Researcher: The target is a nuclear transport factor 2 family protein from Streptomycetaceae.

Target sequence: MTSIGSLADRLAVGEVVARLAAAQDACDWAGLRLLLADRVGLDLSRHLGVPAGEISAEDFVDRARSVAGGFTATHHLTANLVVDLEADADRASCRAHVLAHHHLRDAPDPHDAVCVMHGTWDLLLRRTGTRWLVEELTVARTAPLEGNADLYTRTATGGRL

Starting minibinder: MRRRRRRMTPEELDKYKKKYEELAEQLEELEKSGDDSPENSANRWRLQTALGILKEAIERYEEQRRRQ

Computed backbone of the complex, before any changes:
């Protein structure tokens, strides 16, 4: 049975997911940091092929900034959120579908100016006072990258910079 | 309909393979250093990300070619 407090917690967890997407698209790195626990388990192995591991929130932000900095714009659309609250109500999980568009206005070939990621975010969160903080994020693609995946190699190698 | 990316050419494939080898060597040297500074951690992640994307692109092209 869902209580009023449980409904508020479900909405708050969903808000964190929306804020993760919005902060990255707005390049709001201070806002992004506020959503994170001090240490974050990050698993992008099924998206970018990198090993999973625990990192500081500052490293998480630096990696997100590196990805965003390689593009003129990004749009992370999240949907189909499934939130599960732990019985003691200080931990939650959330799965979201994500559609992430990455654009580069000045691509050398204008036909190759976009890359789209189709996938999921799986989060583990902990309540800290009145806020929910991300402790783990797993990002996995559900299809191969659509469009010009070379745009990602530019962001990772600093090719734009 | 121009939303689809054109197929990679054999020349582009060779460029990707050469880039893969270059970045793999850089990652190997970075890992041998044992330097765990934040800067080297970020550089390692960037190299690993690029290698993953390049490997995926090369494998997709070669699989498609085998089907042709």
């Amino acid at each position: 049975m869902t209580s009023i407090g449980s409904l508020a917690d479900r909405l708050a967890v969903g808000e964190v997911v929306a804020r993760l997407a919005a902060a990255q698209d707005a390049c709001d790195w201070a806002g992004l940091r506020l959503l994170l626990a001090d240490r974050v388990g990050l698993d992008l192995s099924r998206h970018l092929g990198v090993p999973a591991g625990e990192i500081s929130a500052e490293d998480f932000v630096d990696r997100a900034r590196s990805v965003a900095g390689g593009f003129t714009a990004t749009h992370h659309l999240t949907a189909n959120l499934v939130v599960d609250l732990e019985a003691d109500a200080d931990r939650a999980s959330c799965r979201a579908h994500v559609l992430a568009h990455h654009h580069l206005r000045d691509a050398p070939d204008p036909h190759d100016a976009v890359c789209v990621m189709h996938g999921t975010w799986d989060l583990l969160l902990r309540r800290t006072g009145t806020r929910w903080l991300v402790e783990e994020l797993t990002v996995a693609r559900t299809a191969p990258l659509e469009g010009n995946a070379d745009l990602y190699t530019r962001t990772a190698t600093g090719g734009r910079l | 309909m121009r939303r689809r990316r054109r197929r990679m050419t054999p020349e582009e494939l060779d460029k990707y393979k050469k880039k893969y080898e270059e970045l793999a060597e850089q990652l190997e040297e970075l890992e041998k250093s044992g330097d765990d500074s934040p800067e080297n951690s970020a550089n390692r992640w960037r190299l690993q990300t690029a290698l993953g994307i390049l490997k995926e692109a090369i494998e997709r092209y070669e699989e498609q070619r085998r089907r042709q």

Modeller: Every structure and every effect of a sequence change here is a computed prediction, not a measurement.

Researcher: The first design puts R46L in the binder's second helix. The starting binder has no reliable placement on the target, so the arginine has no known partners. Is it a worse binder after R46L?

Modeller: No, it is predicted to bind about the same. The leucine rests against the target's S66 and A156, but that brings no clear gain, and the starting sequence remains our template.

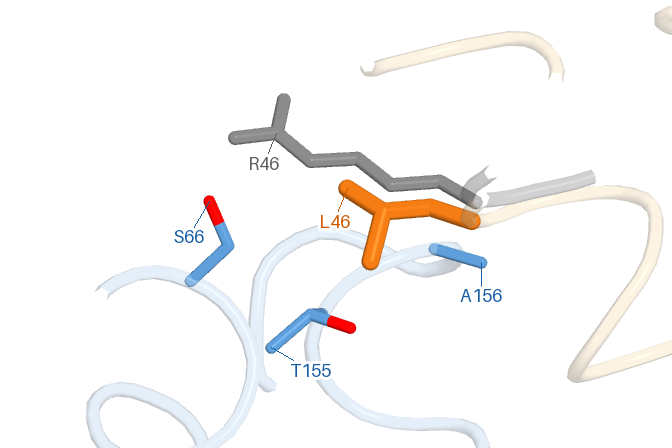
R46L beside target S66, T155 and A156, with the old side chain gray, the new one orange and target residues blue. The close-ups each come from a single predicted structure, whose polar contacts are dashed; the discussion ignores those that don't recur across predictions.

Researcher: W45, in the same helix, also has no contacts we can trust. Does W45L improve binding, or is it a liability?

Modeller: Neither; it's predicted to be neutral. With a smaller hydrophobic side chain the placement is still uncertain, so we keep the template.

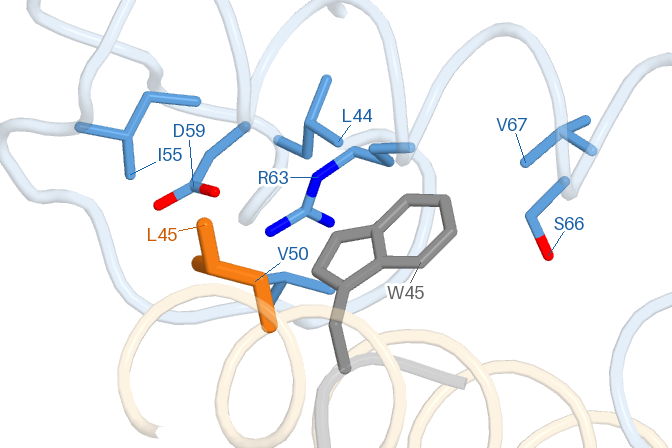
W45L with nearby target residues, including L44, V50, R63 and V67.

Researcher: Does W45D, at that same unplaced tryptophan, make the association less stable?

Modeller: Yes, the modelled association becomes less stable, and we drop it. There is still no dependable binding mode to explain why. Since leucine is tolerated, the position may prefer a hydrophobic group to a charge.

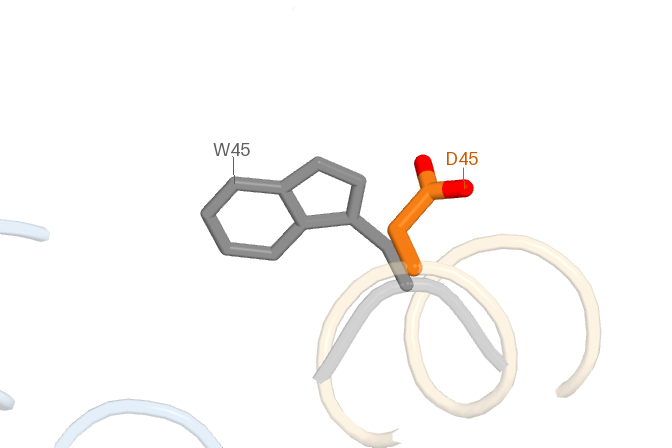
W45D, with the old binder laid onto the new pose and no target residue close enough to draw.

Researcher: Q48I replaces a polar residue on the second helix, again without established partners. Verdict?

Modeller: Neutral, by prediction. The extra hydrophobic surface doesn't settle the binder onto the target, so Q48 stays.

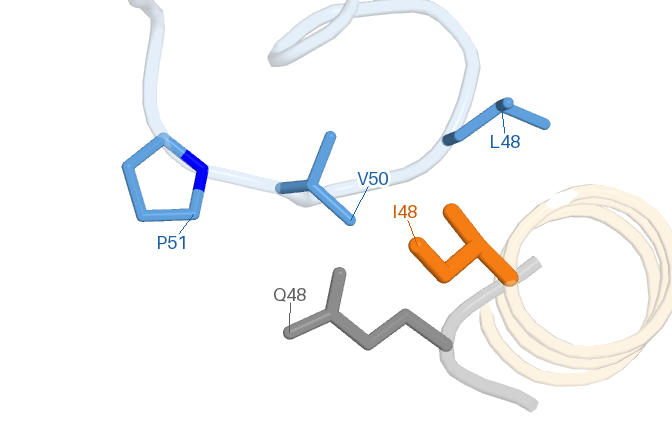
Q48I near target L48, V50 and P51.

Researcher: One turn along is G52, with no side chain and no known contacts. What's the verdict on G52H?

Modeller: Favourable: predicted binding improves, and this becomes the template. The binder now has a credible placement, with the histidine against L48 and G49 in a target loop. The ring probably supplies a surface that glycine lacks, and replacing glycine may also steady the helix.

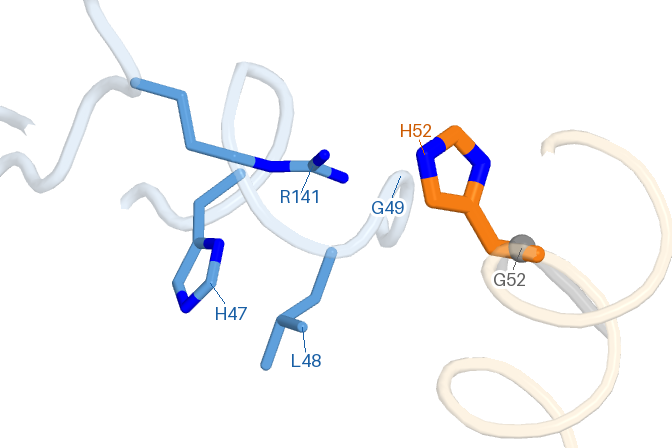
G52H with target H47, L48, G49 and R141.

Researcher: R3, in the binder's N-terminal loop, just grazes the target's H111. Is the design with R3S a worse binder than the template?

Modeller: No, expected binding is about the same. The serine finds no lasting partner, and the binder's R4 loses a salt bridge to target E146. Those tail contacts seem to matter little. The template stands.

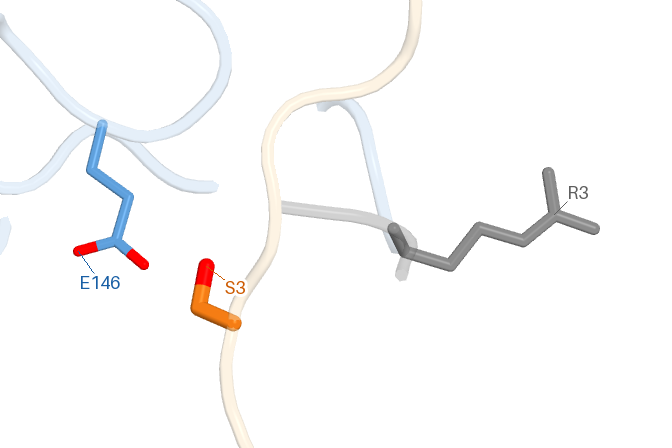
R3S and target E146, with the old binder laid onto the new pose.

Researcher: Binder R46 now lies lightly against target S66, T155 and A156. Does R46E help, or is it a liability?

Modeller: It's a major liability in the prediction, so R46 stays. The binder loses its well-defined placement altogether. Leucine was tolerated here, albeit in the starting sequence, so I suspect the added negative charge more than the missing arginine. A carboxylate may be poorly accommodated against this small, uncharged patch.

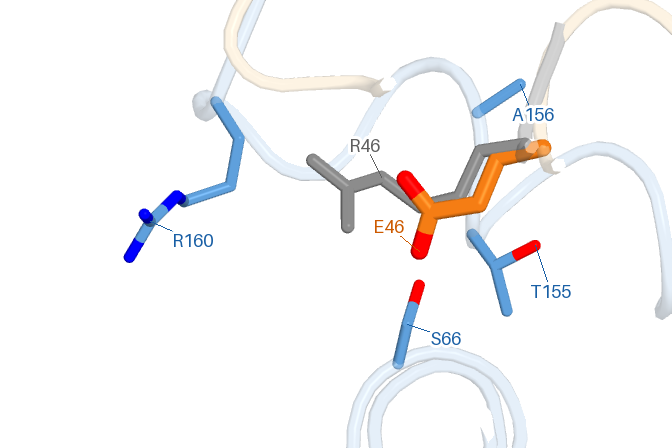
R46E laid onto the earlier design's pose, near target S66, T155, A156 and R160.

Researcher: E39, early in the second helix, makes no consistent contact with the target. Does E39A destabilize the association?

Modeller: No, computed stability is about the same. The alanine makes no consistent contact either, which suggests a peripheral position. Binder R46 settles more closely on target T155, without evident benefit, and we leave the template alone.

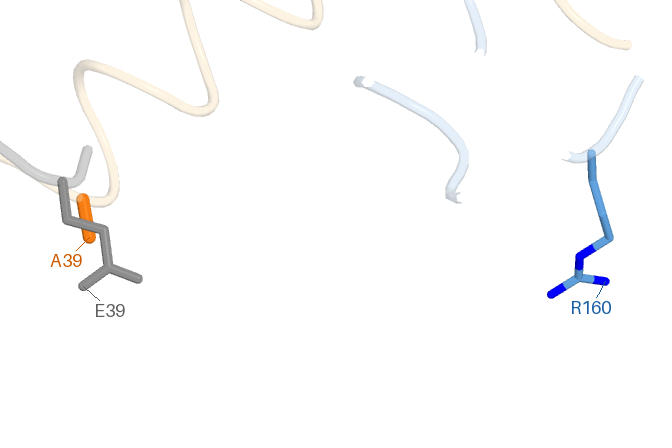
E39A with target R160.

Researcher: Binder E56, further down that helix, forms a salt bridge with R141 on a target strand. Verdict on E56D?

Modeller: Predicted neutral. Aspartate is one methylene shorter but still pairs with R141, so the exact reach seems flexible. The bridge from binder R4 to target E146 drops out, again at no apparent cost. We keep E56.

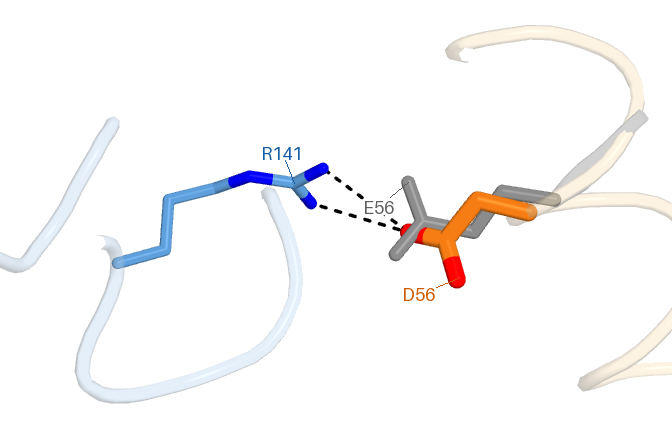
E56D with target R141.

Researcher: In the current template, W45 sits against the target's L44, L48, V50, R63 and V67. What's the verdict on W45F?

Modeller: Strongly favourable: predicted binding improves a great deal, and F45 enters the template. It keeps all those partners except L48. Elsewhere, binder S41 gains a hydrogen bond to target D59, R46 packs against target T155, and I53 takes over from L54 against target T153, while the R4 bridge to E146 goes.

The smaller ring probably fits this largely hydrophobic patch better and lets the helix seat differently. Leucine gave no such gain, which could reflect a preference for a flat ring, though that design also lacked H52.

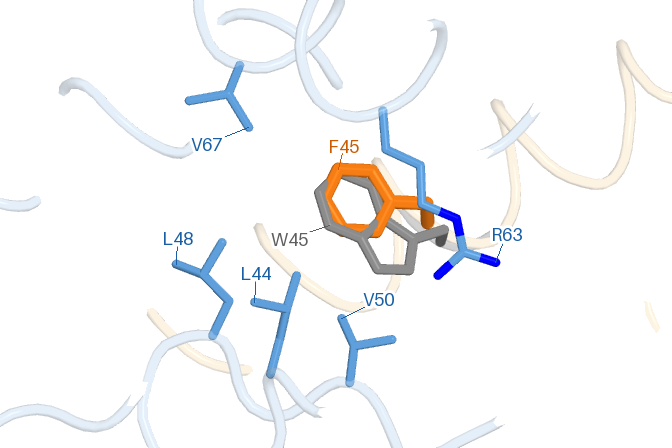
W45F among target L44, L48, V50, R63 and V67.

Researcher: P38, near the start of the second helix, has no stable partner on the target. Is the binder worse after P38S?

Modeller: No, it is modelled as binding about equally well. The serine brushes target D59, while binder S41 loses its hydrogen bond to that residue. Either the changes offset each other or neither counts for much. P38 stays.

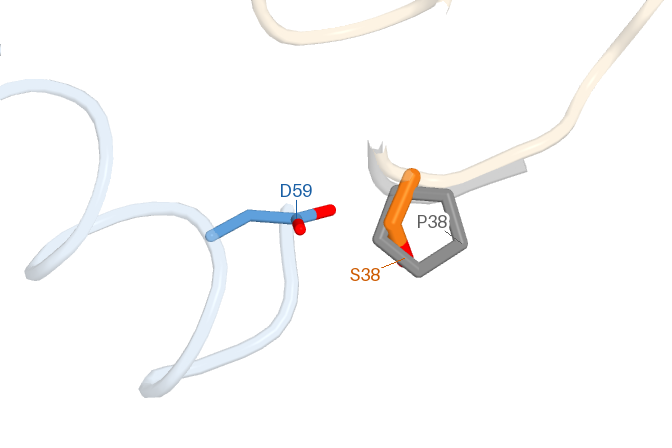
P38S beside target D59.

Researcher: Back to E56 and its salt bridge with target R141. Is E56Y an improvement or a liability?

Modeller: A severe liability, according to the prediction, and we discard it. The tyrosine hydrogen-bonds to the backbone of target L145 and lies against L145 and A149, but the salt bridge is gone. Binder H52 gains a hydrogen bond to the backbone of target H47, and the tail's R3 and R6 reach target E146 and D112, while R46 comes off T155.

The new contacts evidently don't compensate. Glutamate and aspartate both work here, so the likely need is a negative charge facing R141, though tyrosine's bulk may also hurt.

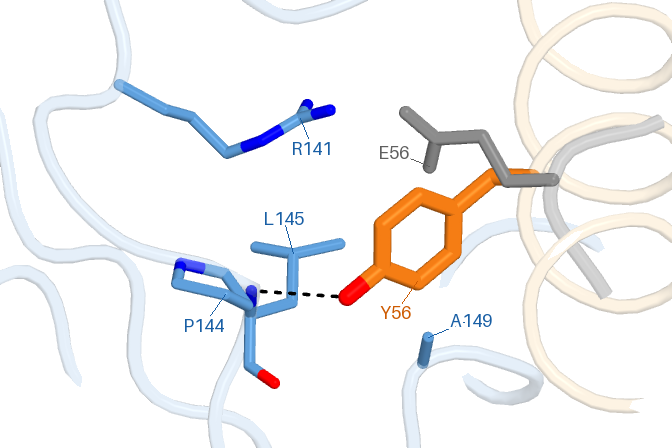
E56Y with target R141, P144, L145 and A149.

Researcher: K18, on the binder's first helix, has no persistent target contact. Does K18A make the association less stable?

Modeller: No, the predicted association becomes more stable, and A18 joins the template. The alanine has no persistent contact either, so the interface doesn't explain the gain. Alanine favours helices, but that is only a possible reason.

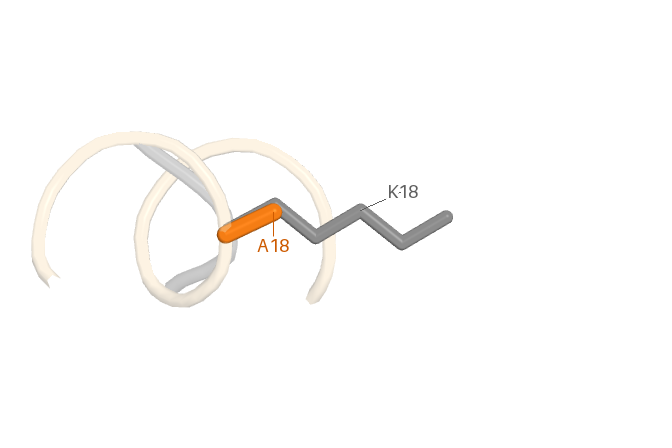
K18A, with no target residue close enough to draw.

Researcher: The next design has two substitutions on the second helix. A42 has no regular partner, and T49 touches the target's L48. Verdict on A42L with T49I?

Modeller: Beneficial for predicted binding, and both are carried forward. L42 lies against target D62 and R63, while I49 keeps L48 and adds Y152. Binder R46 now hydrogen-bonds to target S66, although both it and F45 lose their packing there, and S41 loses its bond to D59.

Isoleucine plausibly suits its nonpolar neighbours better than threonine does, and leucine may cover the carbon portions of the two charged side chains. As they arrive together, neither can be credited alone.

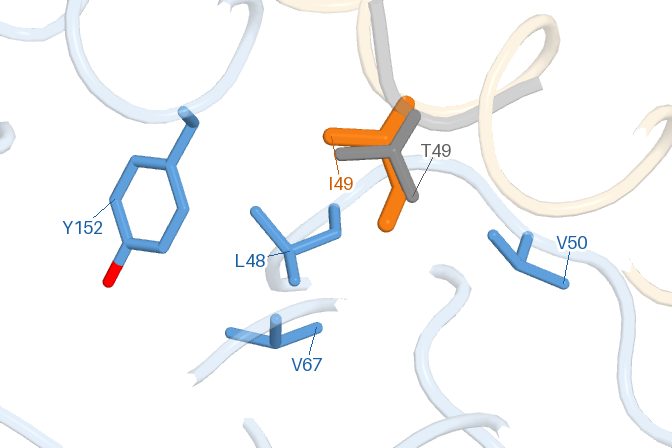
T49I among target L48, V50, V67 and Y152.

Researcher: In this template, the tail's R3 holds no steady contact. What's the verdict on R3K?

Modeller: Neutral, with predicted binding essentially unchanged. Lysine keeps the positive charge and only skims target D109, probably too loosely to matter. R3 remains.

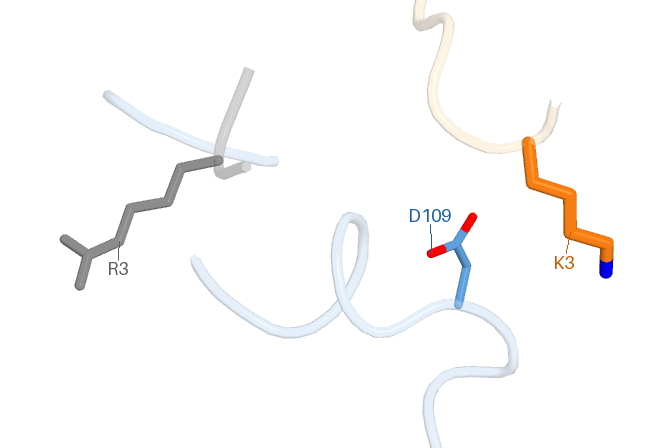
R3K near target D109, with the old binder laid onto the new pose.

Researcher: Now R3S comes with A18K, which restores the original lysine. Neither R3 nor A18 has a lasting target partner. Is this a worse binder than the template?

Modeller: No, it is expected to bind about the same, so the template is retained. S3 has a glancing contact with target H111, and K18 has nothing consistent. Restoring lysine at no clear cost casts some doubt on the earlier gain from K18A, although R3S could be masking a loss.

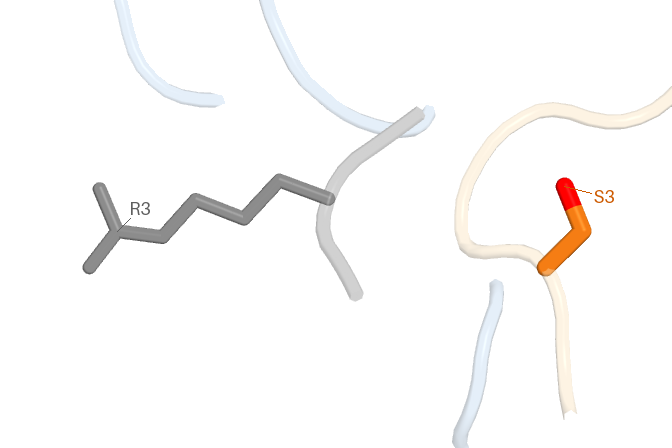
R3S, with the old binder laid onto the new pose and no target residue close enough to draw.

Researcher: Which design is best overall?

Modeller: The one carrying K18A, A42L, W45F, T49I and G52H. It is predicted to bind far better than the start, with a confidently modelled interface.

Final sequence: MRRRRRRMTPEELDKYKAKYEELAEQLEELEKSGDDSPENSLNRFRLQIALHILKEAIERYEEQRRRQ

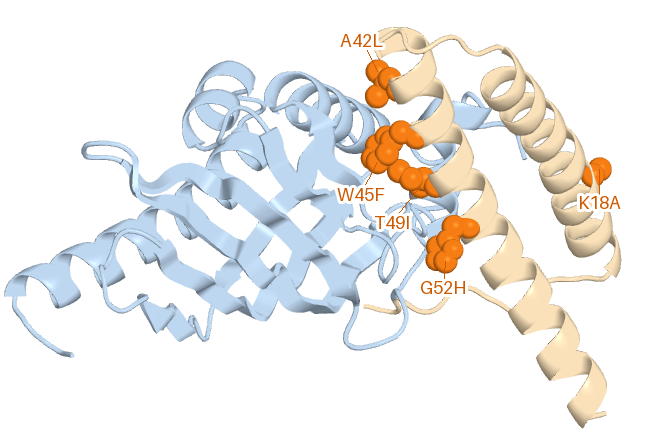
The final complex, with the target pale blue, the binder pale orange and side chains that differ from the start as orange spheres.

Researcher: What does this target want from a binder?

Modeller: The predictions favour a helix with a hydrophobic face and polar contacts along its edges. On the binder, that means phenylalanine at 45 against target L44, V50, R63 and V67, histidine at 52 against L48 and G49, and an acid at 56 facing R141. Leucine at 42 and isoleucine at 49 are favoured as a pair.

In the final model, binder S41 and R46 hydrogen-bond to target R63 and S66. Binder Q48 touches target V50, while A50, I53 and L54 cover the region around Y152, T153 and L161. From the first helix, Y16 hydrogen-bonds to target D150 and K19 rests on T157 and L161. Most of these supporting positions were never varied, so their preferences are unknown.

The predictions argue against an acid at binder positions 45 or 46, and against trading the charge at 56 for a bulky aromatic. The substitutions tried at 3, 38 and 39 make little difference, and the benefit of alanine at 18 remains uncertain.